# A minibinder against ADP-ribose pyrophosphatase from Actinomycetes

Target sequence: MSTDENLRWRPLSEGAPAGYLKVVSRLYRYPDGRTDTWDILLGGSSVAALALTDDEQVVLARQFRPGPGAVLLELPGGLVEDGEDVVDAALRELREETGYTAASADLVMQTYLASYATQRRHAVVARGCARAGEPRLDPGEFIEPILMPIDDFVPYVLTGRLTDTDLALAALVAAGYLQPTTRPHR

Starting binder: RKKTIRVRRLEQYKEGDEFIYIFEVTITYRDDDDDEEEEETIKKVRIIDDDGNVEIKVLGKYRRRRRR

Folding the sequences together gives this model.
Amino acid sequence: MSTDENLRWRPLSEGAPAGYLKVVSRLYRYPDGRTDTWDILLGGSSVAALALTDDEQVVLARQFRPGPGAVLLELPGGLVEDGEDVVDAALRELREETGYTAASADLVMQTYLASYATQRRHAVVARGCARAGEPRLDPGEFIEPILMPIDDFVPYVLTGRLTDTDLALAALVAAGYLQPTTRPHR
Amino acid sequence: RKKTIRVRRLEQYKEGDEFIYIFEVTITYRDDDDDEEEEETIKKVRIIDDDGNVEIKVLGKYRRRRRR
């Protein structure tokens, strides 16, 4: 009987993580019995929020990203703490990074960082967002809250100049701003 | 009113340190208790750099109204 377990690799052992990006060398057994090592990037859970005001502005976090080497307009978000609900994490990060709160929020997508990474990434749609005060940034954070009309945000996502393009697209679909076409091919 | 958005990329290139995108954005508005749709199409250029500056200029727009 062919099942997903016939494709699984069996993890056997791993070394200690190295560096800030916690990379381990993990020994696997393939389905054919051969073994091999793979570098695996360890990570927990993260979240990003499509944060919408009642007048259809998107709340964004303008900040430098060292990987891309550029200042980007990002979705507010961050790591989900141990024992924290994902939606609660999204609202906490929104408040901390931008000063905005939400009237309601829904988890709309879960995905992976990469095939070599254990991190799970989540998208939340937050609605009725309003500014409640000043951001509460950590000492190493430099974030400028930005409002962008939804009409401009959708094409901005398509430039790819953010690190959560996939989560943004999923959230826009869930929020009803993007729909699959039903028109026949021209 | 409910809003849906379609985007068509017309041009994309780099000029010096700037990334240039020309989009055609079509917004469809539907009233909850009306069988009419209103469409607005806006052509815009977006100029973006690695310092996070985003400049948007309108190149043209038009509207139309359709009964569904």

All structures and all verdicts on binding were computed, not measured.

## The first strand and nearby acidic residues

The first mutant carried I5->P. In the binder's first strand, I5 packed against target I150 and V154 and made a backbone hydrogen bond with Y177. For this binder, the substitution was predicted to hinder binding severely. No reliable complex emerged. Proline lacks an amide hydrogen and fits poorly in strands, so it probably disrupted the backbone pairing. The starting design remained the parent sequence.

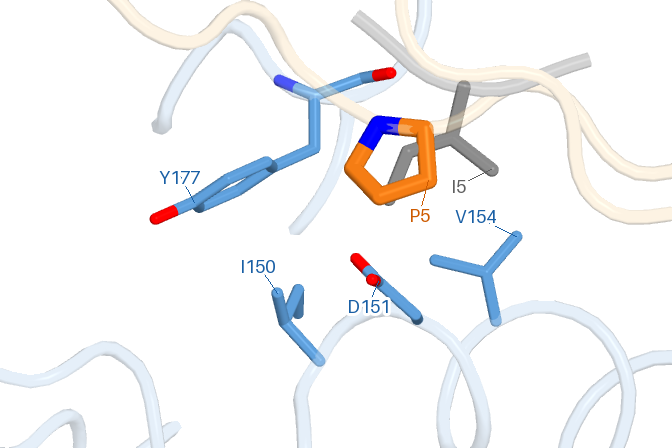
I5->P laid onto the parent's pose, with the old side chain gray, the new one orange, and target I150, D151, V154 and Y177 blue. Throughout, dashed lines are the polar contacts of just the one model drawn; the text goes by what most predictions agree on, which may be fewer bonds.

K3->R altered a lysine in the same strand that formed salt bridges with target E56 and D151 and lay against E56 and Y177. Applied to the parent sequence, it disfavored predicted binding and was dropped. Arginine kept both salt bridges and the Y177 contact but no longer packed on E56. Its broad guanidinium group may have fitted less snugly despite carrying the same charge.

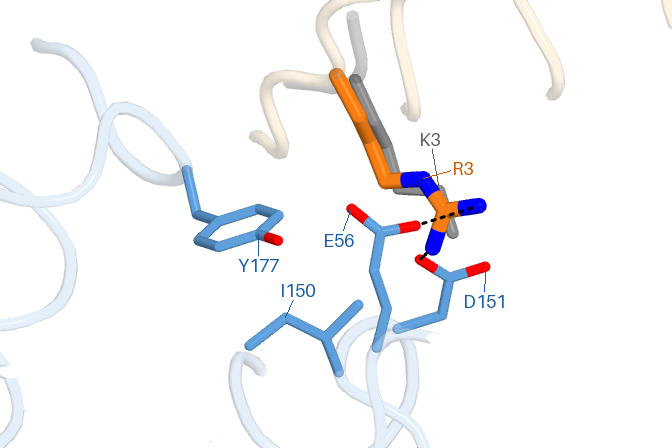
K3->R with target E56, I150, D151 and Y177.

I56->M replaced a fourth-strand residue that rested on target D152. Predicted affinity declined, and the parent sequence stood. The mutant could not be placed with confidence, leaving the cause uncertain, though flexible methionine may support a strand less well than a β-branched residue.

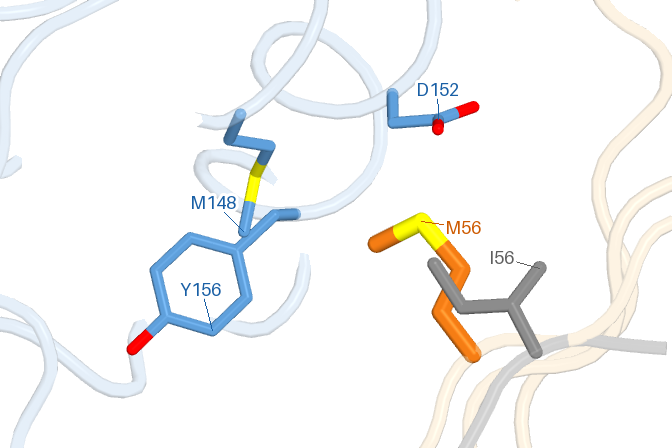
I56->M near target M148, D152 and Y156.

In I27->V/V45->K, the second-strand isoleucine had packed on target D151, while the third-strand valine had no stable partner on the target. All told, this mutant was expected to bind more strongly, and it became the parent sequence. V27 only grazed D151, and K45 made no lasting contact. The contacts did not explain the gain, and neither substitution could be credited alone.

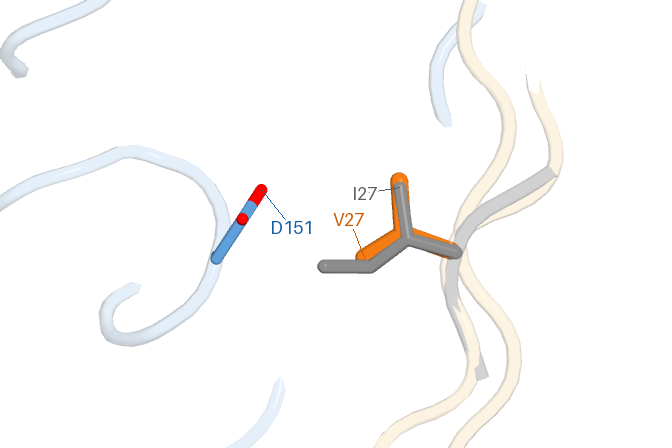
I27->V beside target D151.

## The first and third strands

R6->W changed a first-strand arginine that had no consistent contact with the target. Given this substitution, the binder was predicted to bind far worse, and it was discarded. With no dependable pose, the reason stayed unclear. A bulky ring, or the loss of a flexible positive charge, may have disturbed the strand that carried I5.

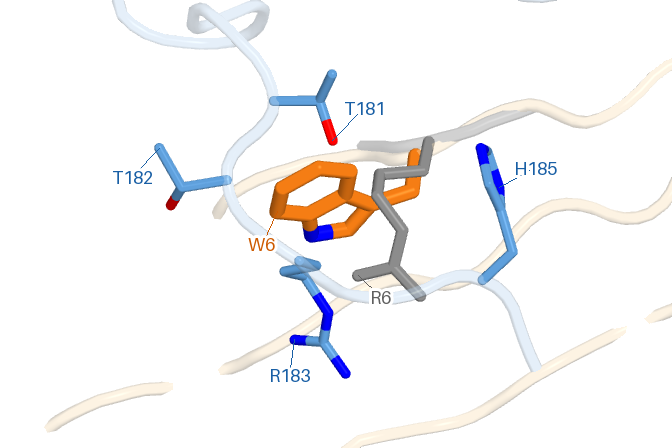
R6->W near target T181, T182, R183 and H185.

I5->P was then tried in the new parent sequence, where I5 still touched target I150 and V154 and paired with the Y177 backbone. It again hindered predicted binding severely and was rejected. The complex was once more unresolved, consistent with a need for a regular strand backbone here.

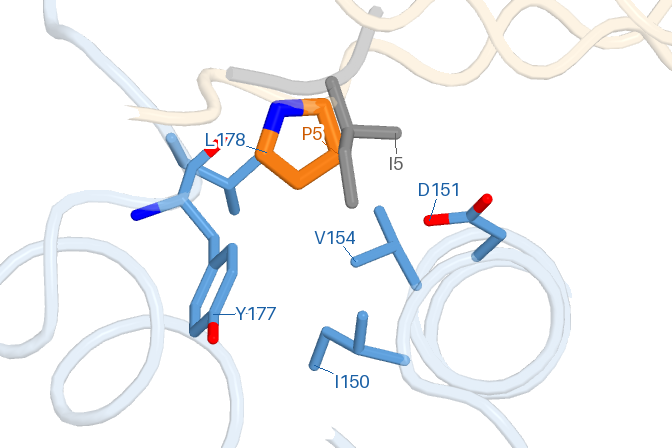
I5->P laid onto the parent's pose beside target I150, D151, V154, Y177 and L178.

R46->Y exchanged a third-strand arginine that packed on target P155 and engaged D152 through both a salt bridge and a hydrogen bond to its backbone. Applied to the parent sequence, it strongly favored predicted binding and was carried forward. Tyrosine gave up the salt bridge, kept the hydrogen bond, and packed against target D152, P155 and Y156. Binder Y21 and K44 also gained hydrogen bonds to the backbone of target T159 and D151, respectively. A ring covering the helix surface was probably worth more than an exposed ion pair, which must compete with water.

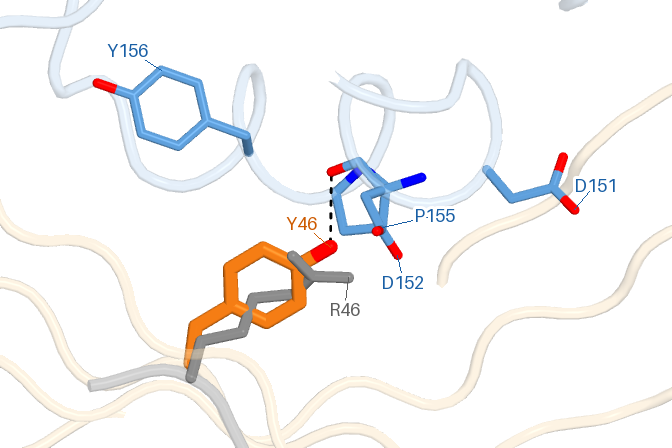
R46->Y against target D151, D152, P155 and Y156.

K2->Q removed a charge near the binder's N-terminus, where lysine had no steady partner on the target. Predicted affinity was essentially unchanged, so the parent sequence was retained. Glutamine found no partner either, suggesting that this side chain lay outside the working interface.

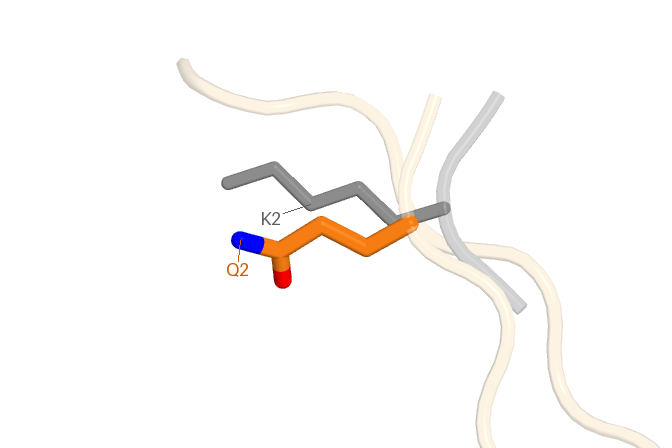
K2->Q, with no target residue close enough to be drawn.

## The face of the target helix

V7->A/R66->K shortened a first-strand valine that packed on target V154, P155 and L158, and replaced a fourth-strand arginine lying near the like charge of target R183. All told, the mutant was expected to bind no differently, and it was not kept. A7 touched only P155, K66 had no stable contact, and binder Y21 lost its hydrogen bond to T159. Relief of repulsion may have offset these losses, or both positions may have mattered little.

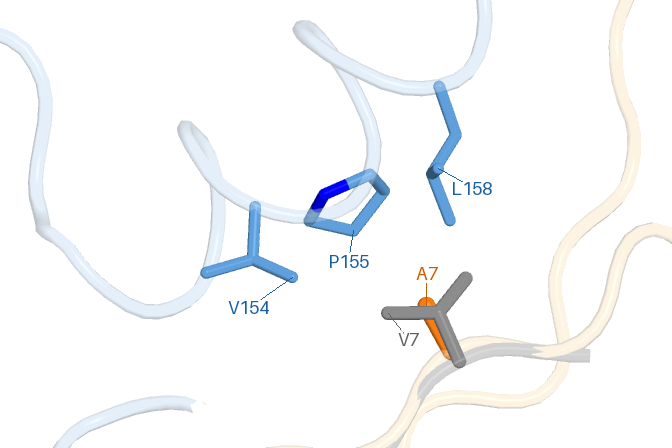
V7->A facing target V154, P155 and L158.

I5->Q/Y21->L altered two contacts: I5 with target I150, V154 and Y177, and second-strand Y21 with target T159, through packing and a hydrogen bond. With these substitutions, the binder was predicted to bind far worse, and the parent sequence stood. Q5 kept the Y177 backbone bond and V154 contact, and hydrogen-bonded to D151, but left I150. L21 packed on T159 without a hydrogen bond, and binder T4 lost touch with target Q179. A polar amide on a hydrophobic patch was a plausible cause, although the two effects could not be separated.

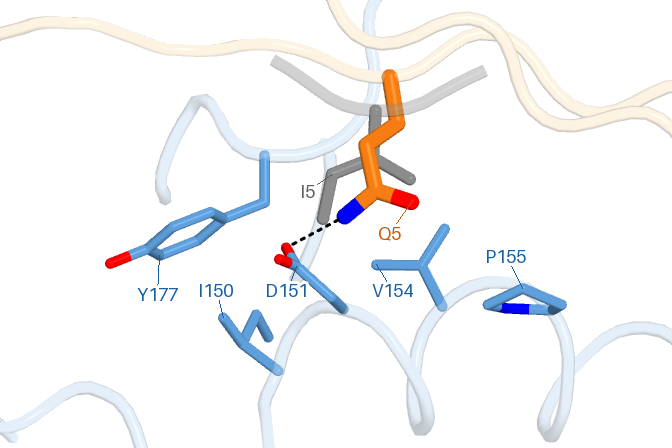
I5->Q among target I150, D151, V154, P155 and Y177.

V7->A/F19->L trimmed the valine on target V154, P155 and L158 along with a second-strand phenylalanine on target R161. For this binder, the pair was neutral for predicted binding and was set aside. A7 reached only P155, while L19 still packed on R161 and the backbone of binder D49 gained a hydrogen bond to that arginine. An aromatic ring appeared dispensable at position 19.

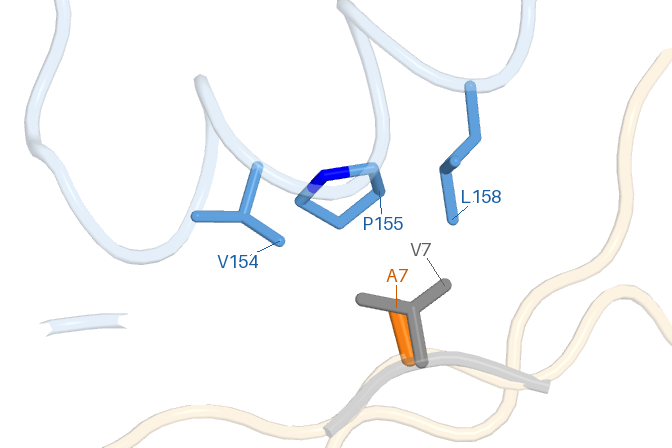
V7->A beside target V154, P155 and L158.

K2->Q/I56->V changed the unengaged lysine and the isoleucine resting on target D152. Applied to the parent sequence, it left predicted binding about the same and was not adopted. Q2 brushed target G176, and V56 scarcely reached D152. Binder Y46 moved its hydrogen bond from the backbone of D152 to the side chain, while binder F23 lost target L158 and K44 lost its bond to D151. Valine may have been tolerated where methionine was not because it preserved β-branching.

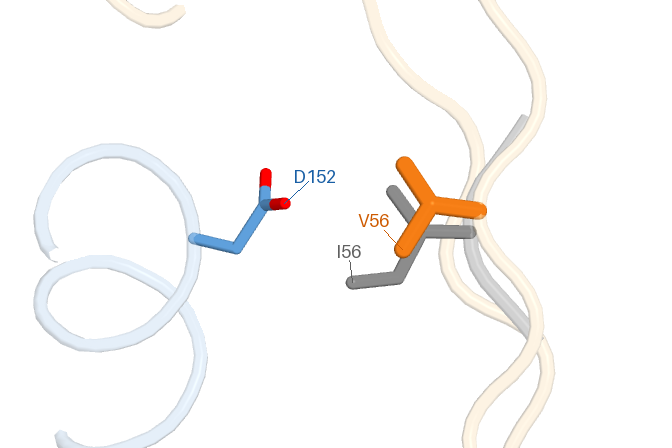
I56->V beside target D152.

## The first two strands

K2->Q/V7->A combined changes at the free lysine and the valine on target V154, P155 and L158. Predicted affinity showed no real departure from the parent sequence, which was retained. Q2 made no steady contact, and A7 kept only P155. Binder Y21 lost its T159 hydrogen bond but packed on target R161. Since K2->Q alone had been neutral, valine's extra packing seemed to contribute little.

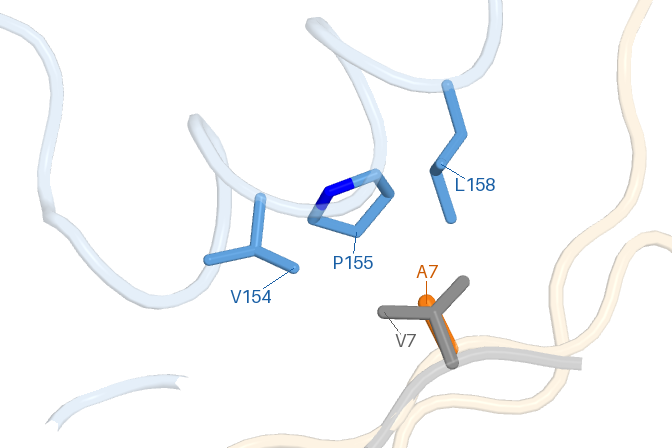
V7->A with target V154, P155 and L158.

R6->Y put a phenol ring in place of the first-strand arginine that lacked a stable target contact. All told, the mutant was expected to bind much more weakly, and it was discarded. Y6 packed on target R183, and binder I5 gained packing on Y177, so the contacts did not account for the loss. Together with the tryptophan result, this suggested that position 6 either needed arginine or tolerated aromatic rings poorly.

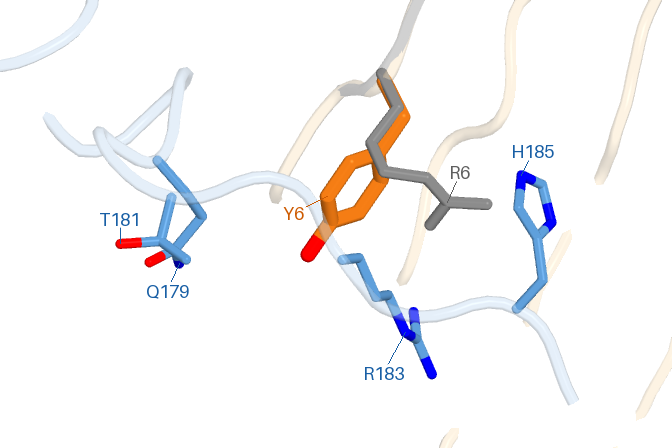
R6->Y near target Q179, T181, R183 and H185.

V7->I/F23->L enlarged the valine on target V154, P155 and L158 and reduced a second-strand phenylalanine spanning target P155, L158 and T159. Given both, the binder was predicted to bind worse, and the parent sequence stood. I7 kept all of valine's partners, but L23 reached only P155. Binder Y21, K44 and Y46 lost their hydrogen bonds to the target backbone, although Y46 gained one to the D152 side chain. Reduced coverage at position 23 was a likely cause, but neither substitution was tested alone.

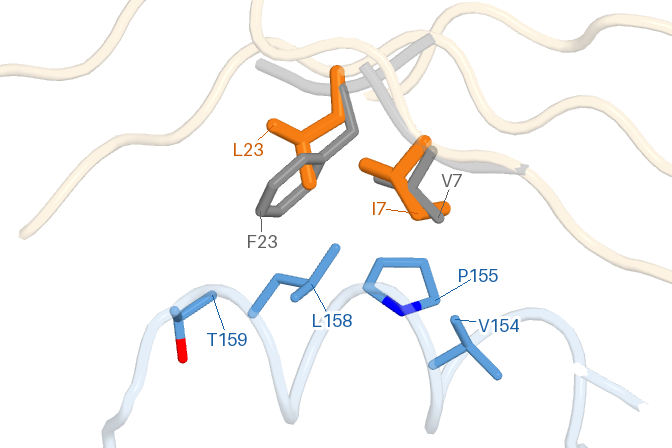
V7->I/F23->L against target V154, P155, L158 and T159.

## The complete interface

The best design carried I27->V/V45->K/R46->Y. It had a confidently modelled interface and was predicted to bind far better than the starting binder.

Final binder: RKKTIRVRRLEQYKEGDEFIYIFEVTVTYRDDDDDEEEEETIKKKYIIDDDGNVEIKVLGKYRRRRRR

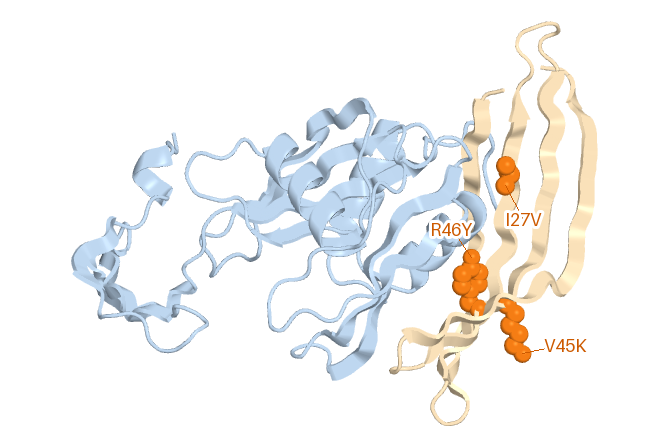
The final complex, with the target pale blue, the binder pale orange and the side chains that differ from the start as orange spheres.

The predictions favored a binder sheet that covered the target helix from I150 to T159 with hydrophobic and aromatic side chains. The clearest preference was at binder position 46, for tyrosine over arginine against target D152, P155 and Y156. Lysine suited position 3, between target E56 and D151, and position 56 favored a β-branched residue. Isoleucine at 5, with its backbone paired to target Y177, appeared worth keeping, as did Y21 and F23, though the evidence for these three side chains came largely from double mutants. Binder D50, D51 and G52 made backbone hydrogen bonds with target R62 or V71 but were never varied.

Binder positions 2, 7, 19 and 66 tolerated glutamine, alanine, leucine and lysine, respectively. The predictions argued against proline at 5, aromatic rings at 6, arginine at 3 and methionine at 56, and against the pairs I5->Q/Y21->L and V7->I/F23->L.